Side-chain changes in a nanobody designed against an Acetivibrio UPF0236 family protein

The target, a UPF0236 family protein or possibly one domain of it: MYNSIQHFIEFGTKKIEKRIREFIQEKKDLADLVLGLQEELNALGRDITAEILEDMDDYLRNSTSRKTHWEIVRKDRTEILTSFGPVSFERTYFI

The starting binder, a nanobody: DVQLVESGGGLVQPGGSLRLSCAASESIFRHNIMAWYRQGPGEQRELVAVIKHSGSPDYADSVKGRFTISRDNAKNMVYLLMSNLRPEDTAVYYCNRLKYSPWGQGTQVTVSS

The predicted pose of the binder on its target:
Amino acid sequence: MYNSIQHFIEFGTKKIEKRIREFIQEKKDLADLVLGLQEELNALGRDITAEILEDMDDYLRNSTSRKTHWEIVRKDRTEILTSFGPVSFERTYFI
Amino acid sequence: DVQLVESGGGLVQPGGSLRLSCAASESIFRHNIMAWYRQGPGEQRELVAVIKHSGSPDYADSVKGRFTISRDNAKNMVYLLMSNLRPEDTAVYYCNRLKYSPWGQGTQVTVSS
Repeated sequence: MYNSIQHFIEFGTKKIEKRIREFIQEKKDLADLVLGLQEELNALGRDITAEILEDMDDYLRNSTSRKTHWEIVRKDRTEILTSFGPVSFERTYFI
Repeated sequence: DVQLVESGGGLVQPGGSLRLSCAASESIFRHNIMAWYRQGPGEQRELVAVIKHSGSPDYADSVKGRFTISRDNAKNMVYLLMSNLRPEDTAVYYCNRLKYSPWGQGTQVTVSS
């Protein structure tokens, strides 16, 4: 199981349940529920995106082909803008 | 090759405080989510707190309001400030990224009067 999914199961589901209770029991409006759900789902999307990009960078960084033909030049923290919001991850550059 | 080193554990009385430290190798720390786990006597290892690279934390219900996780991305360090400690917090504490097989040796926290 991906770490981002495990994190969501452990913590994200509880936050969603809390928002549902607030809507039903505290009579908060539907917009509050929908915005709260969107916040949690966007956070999951960002976490999944970061994890996949980190895993791909790990694979390239540690591959036999990379070690044979390429040297690590630098590492930069990179931010990309997605429909889930900004996603930050470290990217390795090679020569 | 040591990749995770936990420290700062000890013996404290109930209500006391400790600050745990975790030094992680660059290859581990570069991942988004770092975490503290603990394992009590005869128990399974359980998730205590997590922190994203952004500094955003989440906590298990049993420690919420008493523990604070933090990270120093420049030094590849993760910390756990434990306050108002209780006997049930007695455990070996481990840091790691989520879903990683190698573990450090952990640091023992014992809360006893």

The site has two main regions. The binder's CDR2 and CDR3 lie against a target helix carrying Asn3, His7, Phe11 and Lys15. CDR1 faces an acidic helical stretch, including Glu54, Asp57 and Asp58, and strands carrying Lys75, Arg77 and Glu90. Residues are numbered sequentially along each chain, and both chains have an Asp58.

All structures and binding outcomes here are predictions, with no measurements behind them. Each variant is built on and compared with the parent, the best design so far.

In the L98Y, K99N variant, predicted recognition of the target improves over the starting design. Both CDR3 residues originally touch only target Asn3. Tyr98 keeps the backbone hydrogen bond there and extends its packing to Gln6 and His7, while Asn99 hydrogen-bonds to Asn3 and Gln6. Broader coverage of the helix probably explains the gain, and the pair is carried forward.

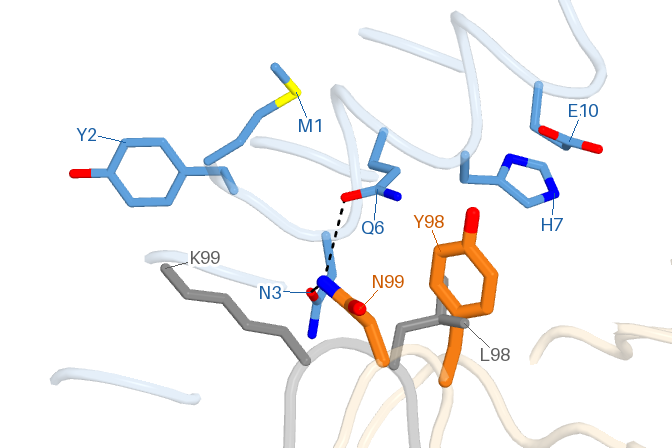
L98Y and K99N near target Asn3, Gln6 and His7, with old side chains gray, new ones orange and target residues blue. Throughout, dashed lines are the polar contacts of just the one model drawn; the description keeps to bonds found in a majority of the models.

The expected effect on affinity of R30K, H31Y, N99T and Y100K together is strongly detrimental. Binder Arg30 forms salt bridges with target Asp57, Asp58 and Glu90; lysine keeps only the one to Asp58. Thr99 gives up the asparagine's hydrogen bonds, Tyr31 bonds to target Asp58 as histidine did, and position 100 makes no steady contact. Losses at 30 and 99 are the likeliest causes.

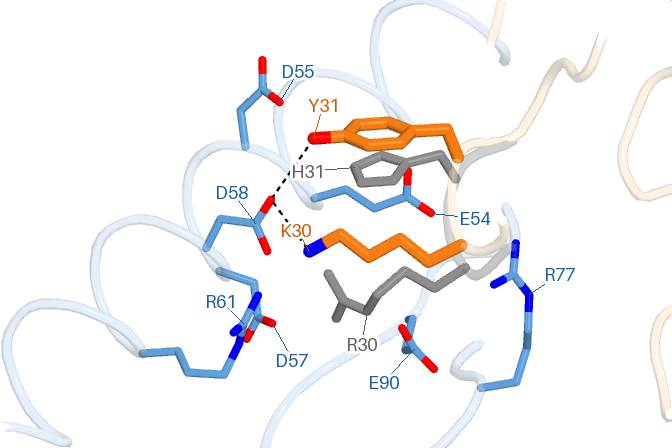
R30K and H31Y near target Asp57, Asp58 and Glu90.

Following D58L, the modelled complex is much less stable, and the binder has no reliable placement. Its Asp58, in CDR2, hydrogen-bonds to target His7, packs on Phe11 and pairs with Lys15. Leucine is similar in size but offers neither charge nor a hydrogen-bonding group, which suggests that this position needs polar chemistry.

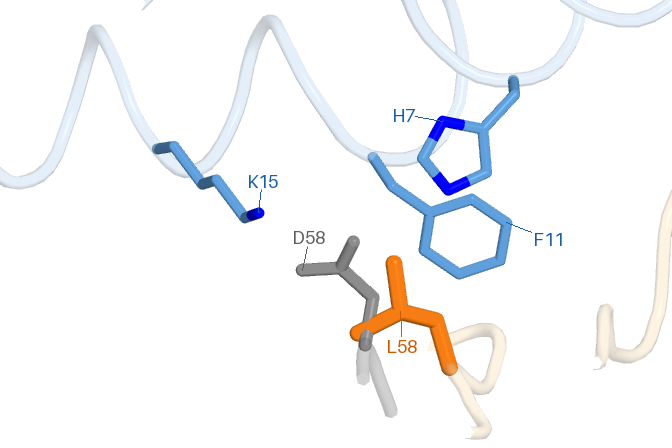
D58L near target His7, Phe11 and Lys15.

When introduced together, E26D, R30Q, V50S and K52H are predicted to impair binding severely. No dependable structure emerges. In the parent, binder Glu26 pairs with target Arg61 and Lys75, Arg30 with several carboxylates and Lys52 with Asp47, while Val50 rests on Phe11. Shortening or neutralizing these side chains could weaken much of the interface at once.

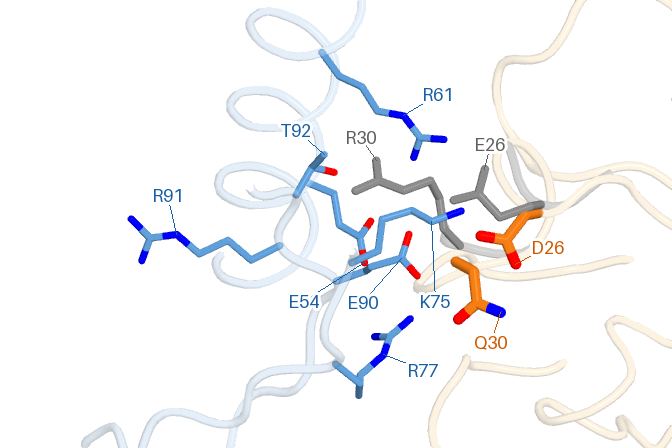
R30Q and E26D, laid onto the parent's pose, near target Arg61, Lys75 and Glu90.

The combined R30Y, D58N, Y98N and N99F change hurts predicted binding badly, again leaving the binding mode uncertain. It removes the charges behind the salt bridges of binder Arg30 and Asp58, the Tyr98 ring and the Asn99 amide. Any of these could contribute.

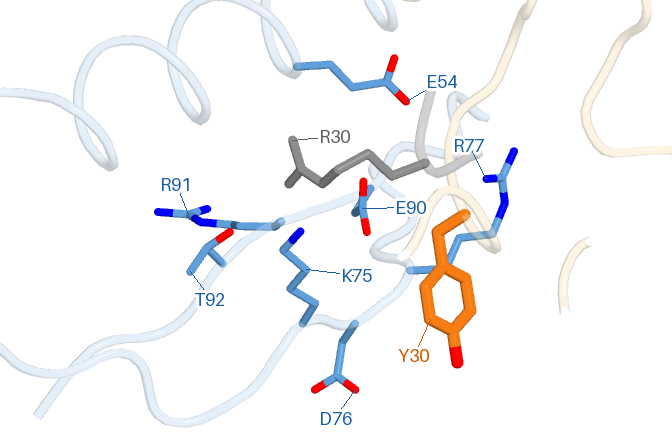
R30Y near target Glu54, Arg77 and Glu90.

The binder with D58E and Y98L should bind less avidly than the parent, by prediction. Glu58 still reaches target Lys15 and Phe11 but loses the hydrogen bond to His7, and Leu98 no longer covers Gln6. Binder Arg30 also loses hydrogen bonds to the strands. Keeping the charge at 58 may not be enough, though the two substitutions cannot be separated.

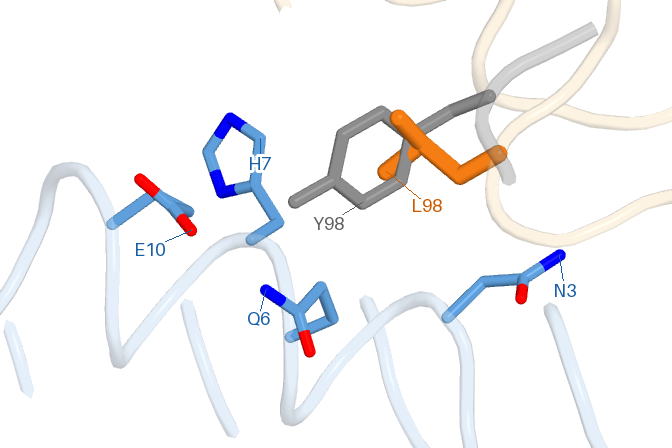
Y98L near target Asn3, Gln6 and His7.

In the I33M variant, computed recognition is better than the parent's. Ile33 in CDR1 packs only on target His7, whereas the longer, flexible methionine also reaches Asp47. Binder Val50 and Tyr98 gain contacts with His7, although Asn99 loses its bond to Gln6. Methionine seems to fill this space more completely, and the variant becomes the parent.

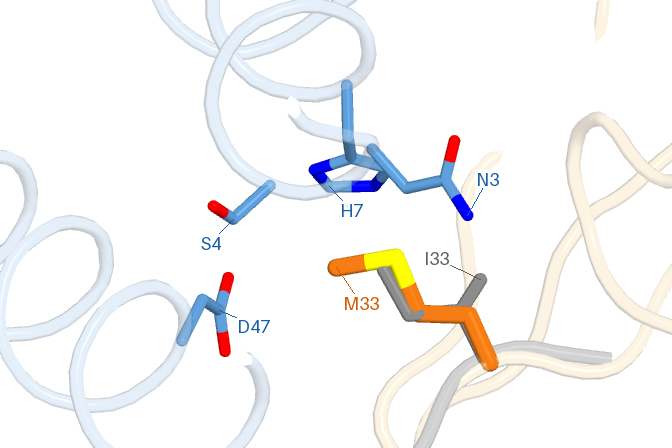
I33M near target His7 and Asp47.

The predicted effect of Y98E on affinity is detrimental. Binder Tyr98 lies along target Asn3, Gln6 and His7 and hydrogen-bonds to Glu10 and the His7 backbone. Glutamate keeps only the Asn3 contacts. The ring's broad surface is probably missed, and a negative charge is a poor partner for Glu10.

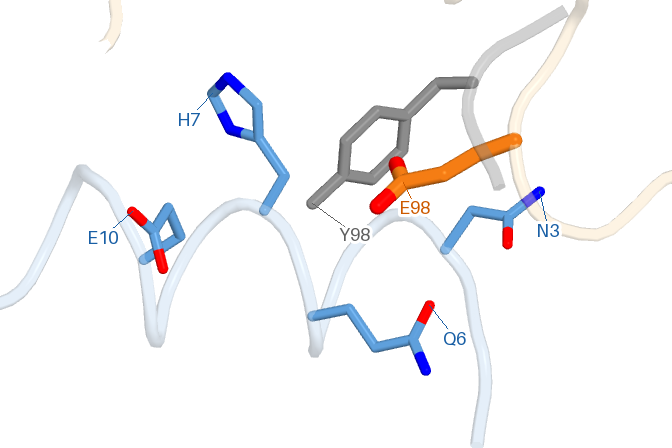
Y98E near target Asn3, Gln6, His7 and Glu10.

Following H53Y, the modelled complex is about as stable as before, and the parent is retained. Histidine and tyrosine at this CDR2 position both pack on target Arg77. Either flat ring can lie against an arginine, and the hydroxyl finds no new partner.

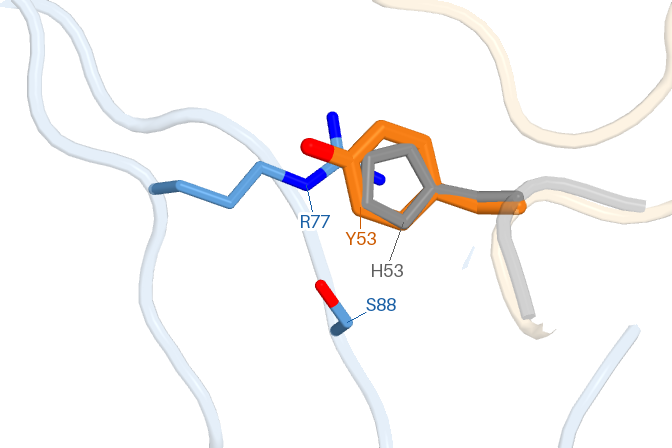
H53Y near target Arg77 and Ser88.

When introduced into this binder, N32R impairs predicted binding. Asn32 in CDR1 makes a backbone hydrogen bond to target Glu54. Arginine packs on Glu54 instead and gains salt bridges with target Asp55 and Asp58, but binder Arg30 loses its packing on Arg61 and hydrogen bonds to the strands. The new ion pairs apparently come at the cost of how the loop sits.

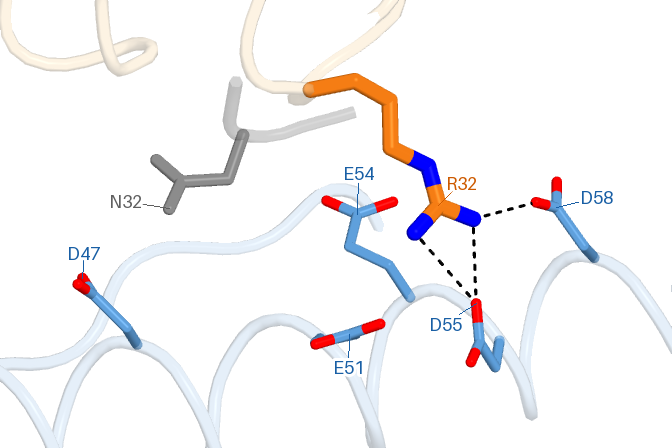
N32R near target Glu54, Asp55 and Asp58.

The V50Y change is expected to hurt binding greatly, and the model cannot place the binder with confidence. Binder Val50 packs against both His7 and Phe11 of the target. A tyrosine ring is probably too large for the space beside them.

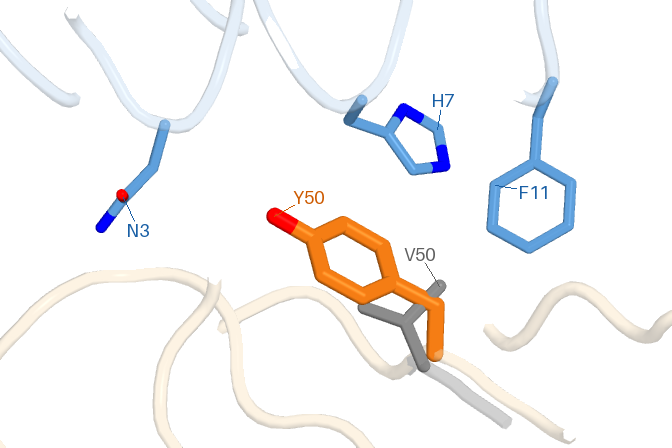
V50Y near target His7 and Phe11.

The binder with R30A is predicted to bind less avidly than the parent. Alanine keeps the backbone hydrogen bond to target Arg77 and some packing on Glu90, but every salt bridge from this position disappears. Binder Glu26 also loses its pairing with target Arg61 and Lys75. Arg30 thus appears both to engage the acidic patch and to help position the rest of CDR1.

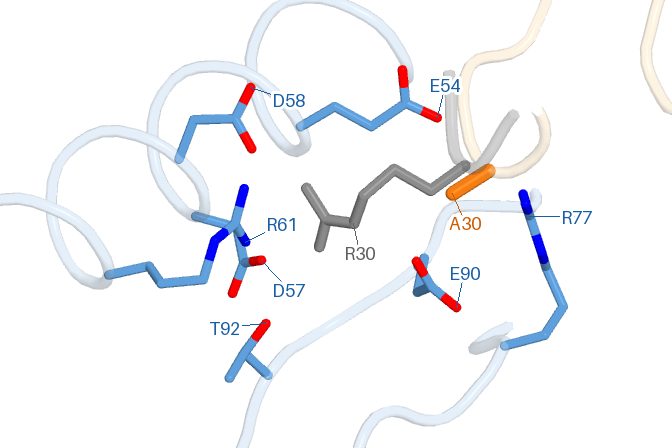
R30A near target Asp57, Asp58, Arg77 and Glu90.

In the Y98S, N99W variant, predicted recognition is far poorer than in the parent. Ser98 abandons the tyrosine's contacts along the first helix and bonds to target Asp55 instead. Trp99 loses the hydrogen bond to Asn3 and only grazes Tyr2, Asn3 and Glu51. The binder shifts, plausibly because CDR3 has lost its hold on that helix.

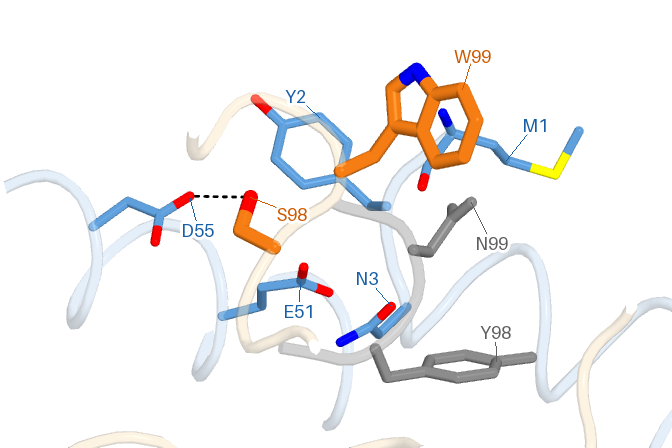
Y98S and N99W, with the parent laid onto the new pose, near target Asn3, Glu51 and Asp55.

The computed effect on affinity of H31R, K52R, H53F and N99Y is beneficial. His31 only hydrogen-bonds to target Asp58, whereas Arg31 forms salt bridges with Glu54, Asp55 and Asp58. Tyr99 trades a hydrogen bond to Asn3 for packing on Met1, Asn3 and Gln6. Arg52 and Phe53 preserve the existing contacts with Asp47 and Arg77, respectively. The new contacts point to positions 31 and 99, but neither is tested alone. All four substitutions pass into the new parent.

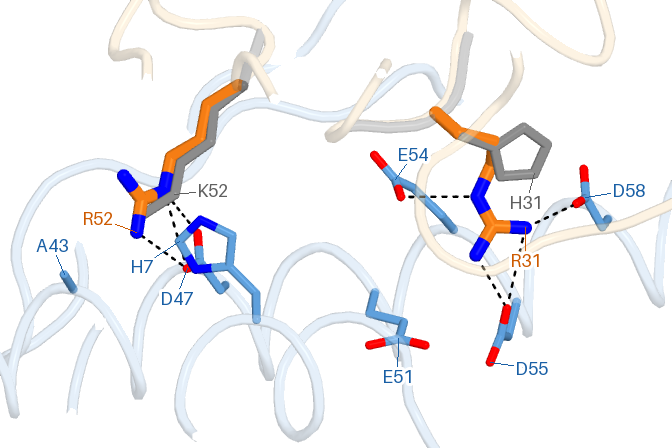
H31R and K52R near target Asp47, Glu54, Asp55 and Asp58.

Following V50T and F53Y, the predicted stability of the complex is about equal, so the parent stays. Threonine, shaped much like valine, still packs on target His7 and Phe11. It gains a hydrogen bond to His7 while binder Asp58 loses its own, perhaps an even exchange. Tyr53 rests on Arg77 just as phenylalanine does.

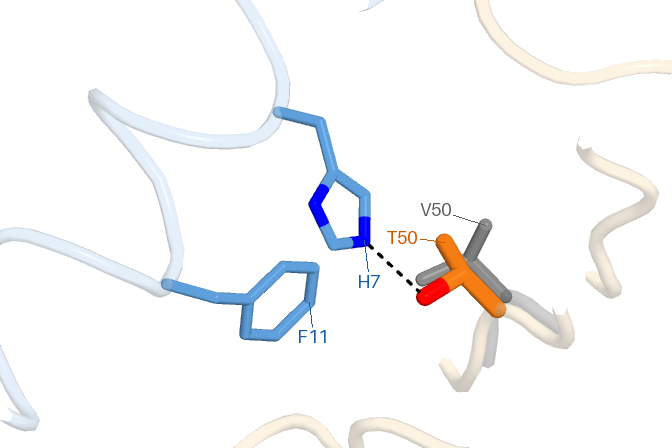
V50T near target His7 and Phe11.

When introduced into this parent, N32S is predicted to impair binding sharply. Binder Asn32 here hydrogen-bonds to target Asp47 and, through the backbone, to Glu54. The shorter serine keeps neither bond and merely brushes Glu54. Binder Glu26 loses its salt bridge to Arg61 and Arg31 its packing on Glu54, suggesting again that asparagine helps seat CDR1.

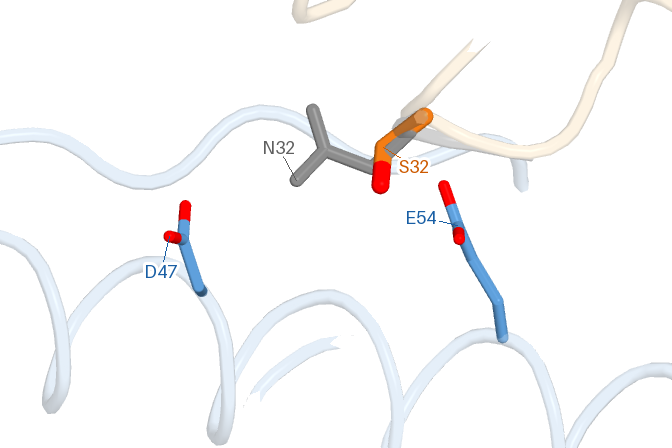
N32S near target Asp47 and Glu54.

The N32Y, D58S change hurts modelled binding substantially. Tyr32 loses the asparagine's hydrogen bonds and makes little contact with target Glu54. Binder Ser58 retains the His7 and Phe11 contacts but cannot form a salt bridge with Lys15. New hydrogen bonds from binder Tyr99 to Gln6 and Glu10 do not appear to compensate, and either substitution could be responsible.

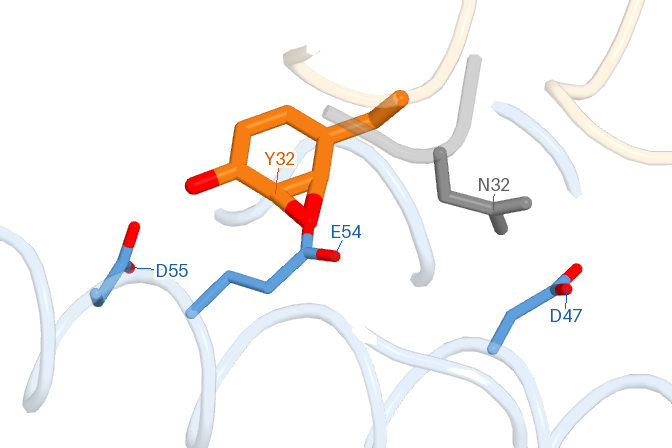
N32Y near target Asp47, Glu54 and Asp55.

The binder with M33D is expected to bind far less avidly than the parent, and no trustworthy arrangement of the complex is found. Binder Met33 packs between target His7 and Asp47. Aspartate removes that nonpolar bulk and would put a negative charge near Asp47, both probably unfavorable.

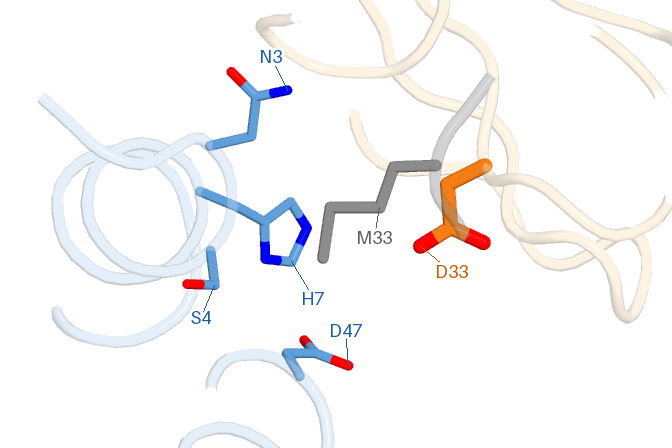
M33D near target His7 and Asp47.

In the M33T, R52Y variant, computed recognition is much poorer than in the parent, with the binder's position unresolved. Both original residues contact target Asp47. Threonine is probably too short to span from His7 as methionine does, and tyrosine cannot replace the arginine's salt bridge. Their separate costs are unknown.

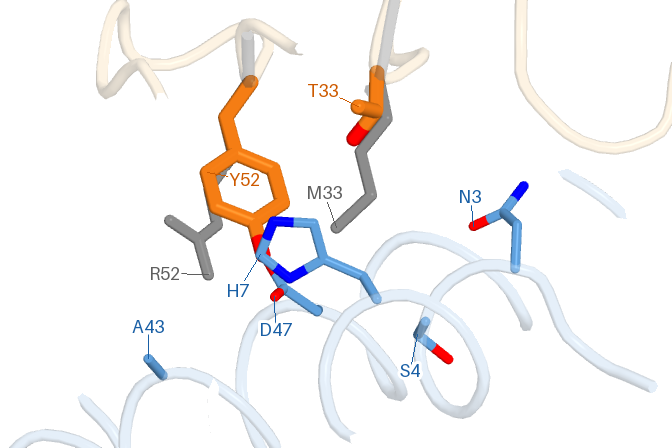
R52Y and M33T, laid onto the parent's pose, near target His7 and Asp47.

The best design overall carries H31R, I33M, K52R, H53F, L98Y and K99Y relative to the start. It is predicted to bind far better than the starting nanobody, with a confidently modelled interface.

Its sequence is: DVQLVESGGGLVQPGGSLRLSCAASESIFRRNMMAWYRQGPGEQRELVAVIRFSGSPDYADSVKGRFTISRDNAKNMVYLLMSNLRPEDTAVYYCNRYYYSPWGQGTQVTVSS

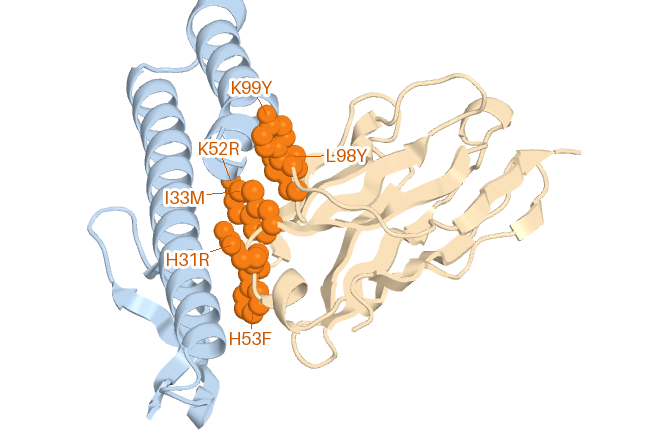
The final complex, with the target pale blue, the binder pale orange and side chains that differ from the start as orange spheres.

Against the target's acidic patch, the predictions favor arginine at binder position 30 and, within a jointly tested set, at 31, with Glu26 pairing with the basic residues alongside. Position 32 is best left as asparagine, since even a well-paired arginine does worse there. Target Asp47 is best met by a positive side chain at 52 and by methionine at 33, which also reaches His7.

Along the first helix, the predictions favor tyrosine at 98, a small branched residue such as valine or threonine at 50, and aspartate at 58 to engage both His7 and Lys15. The best design also packs Tyr99 against the start of this helix. Position 53 is more permissive, accepting histidine, phenylalanine or tyrosine against target Arg77. The changes to avoid are a bulky ring at 50, an acid at 33 or 98, loss of the charge at 30 or 58, and substitutions that unseat CDR1, even when they add salt bridges.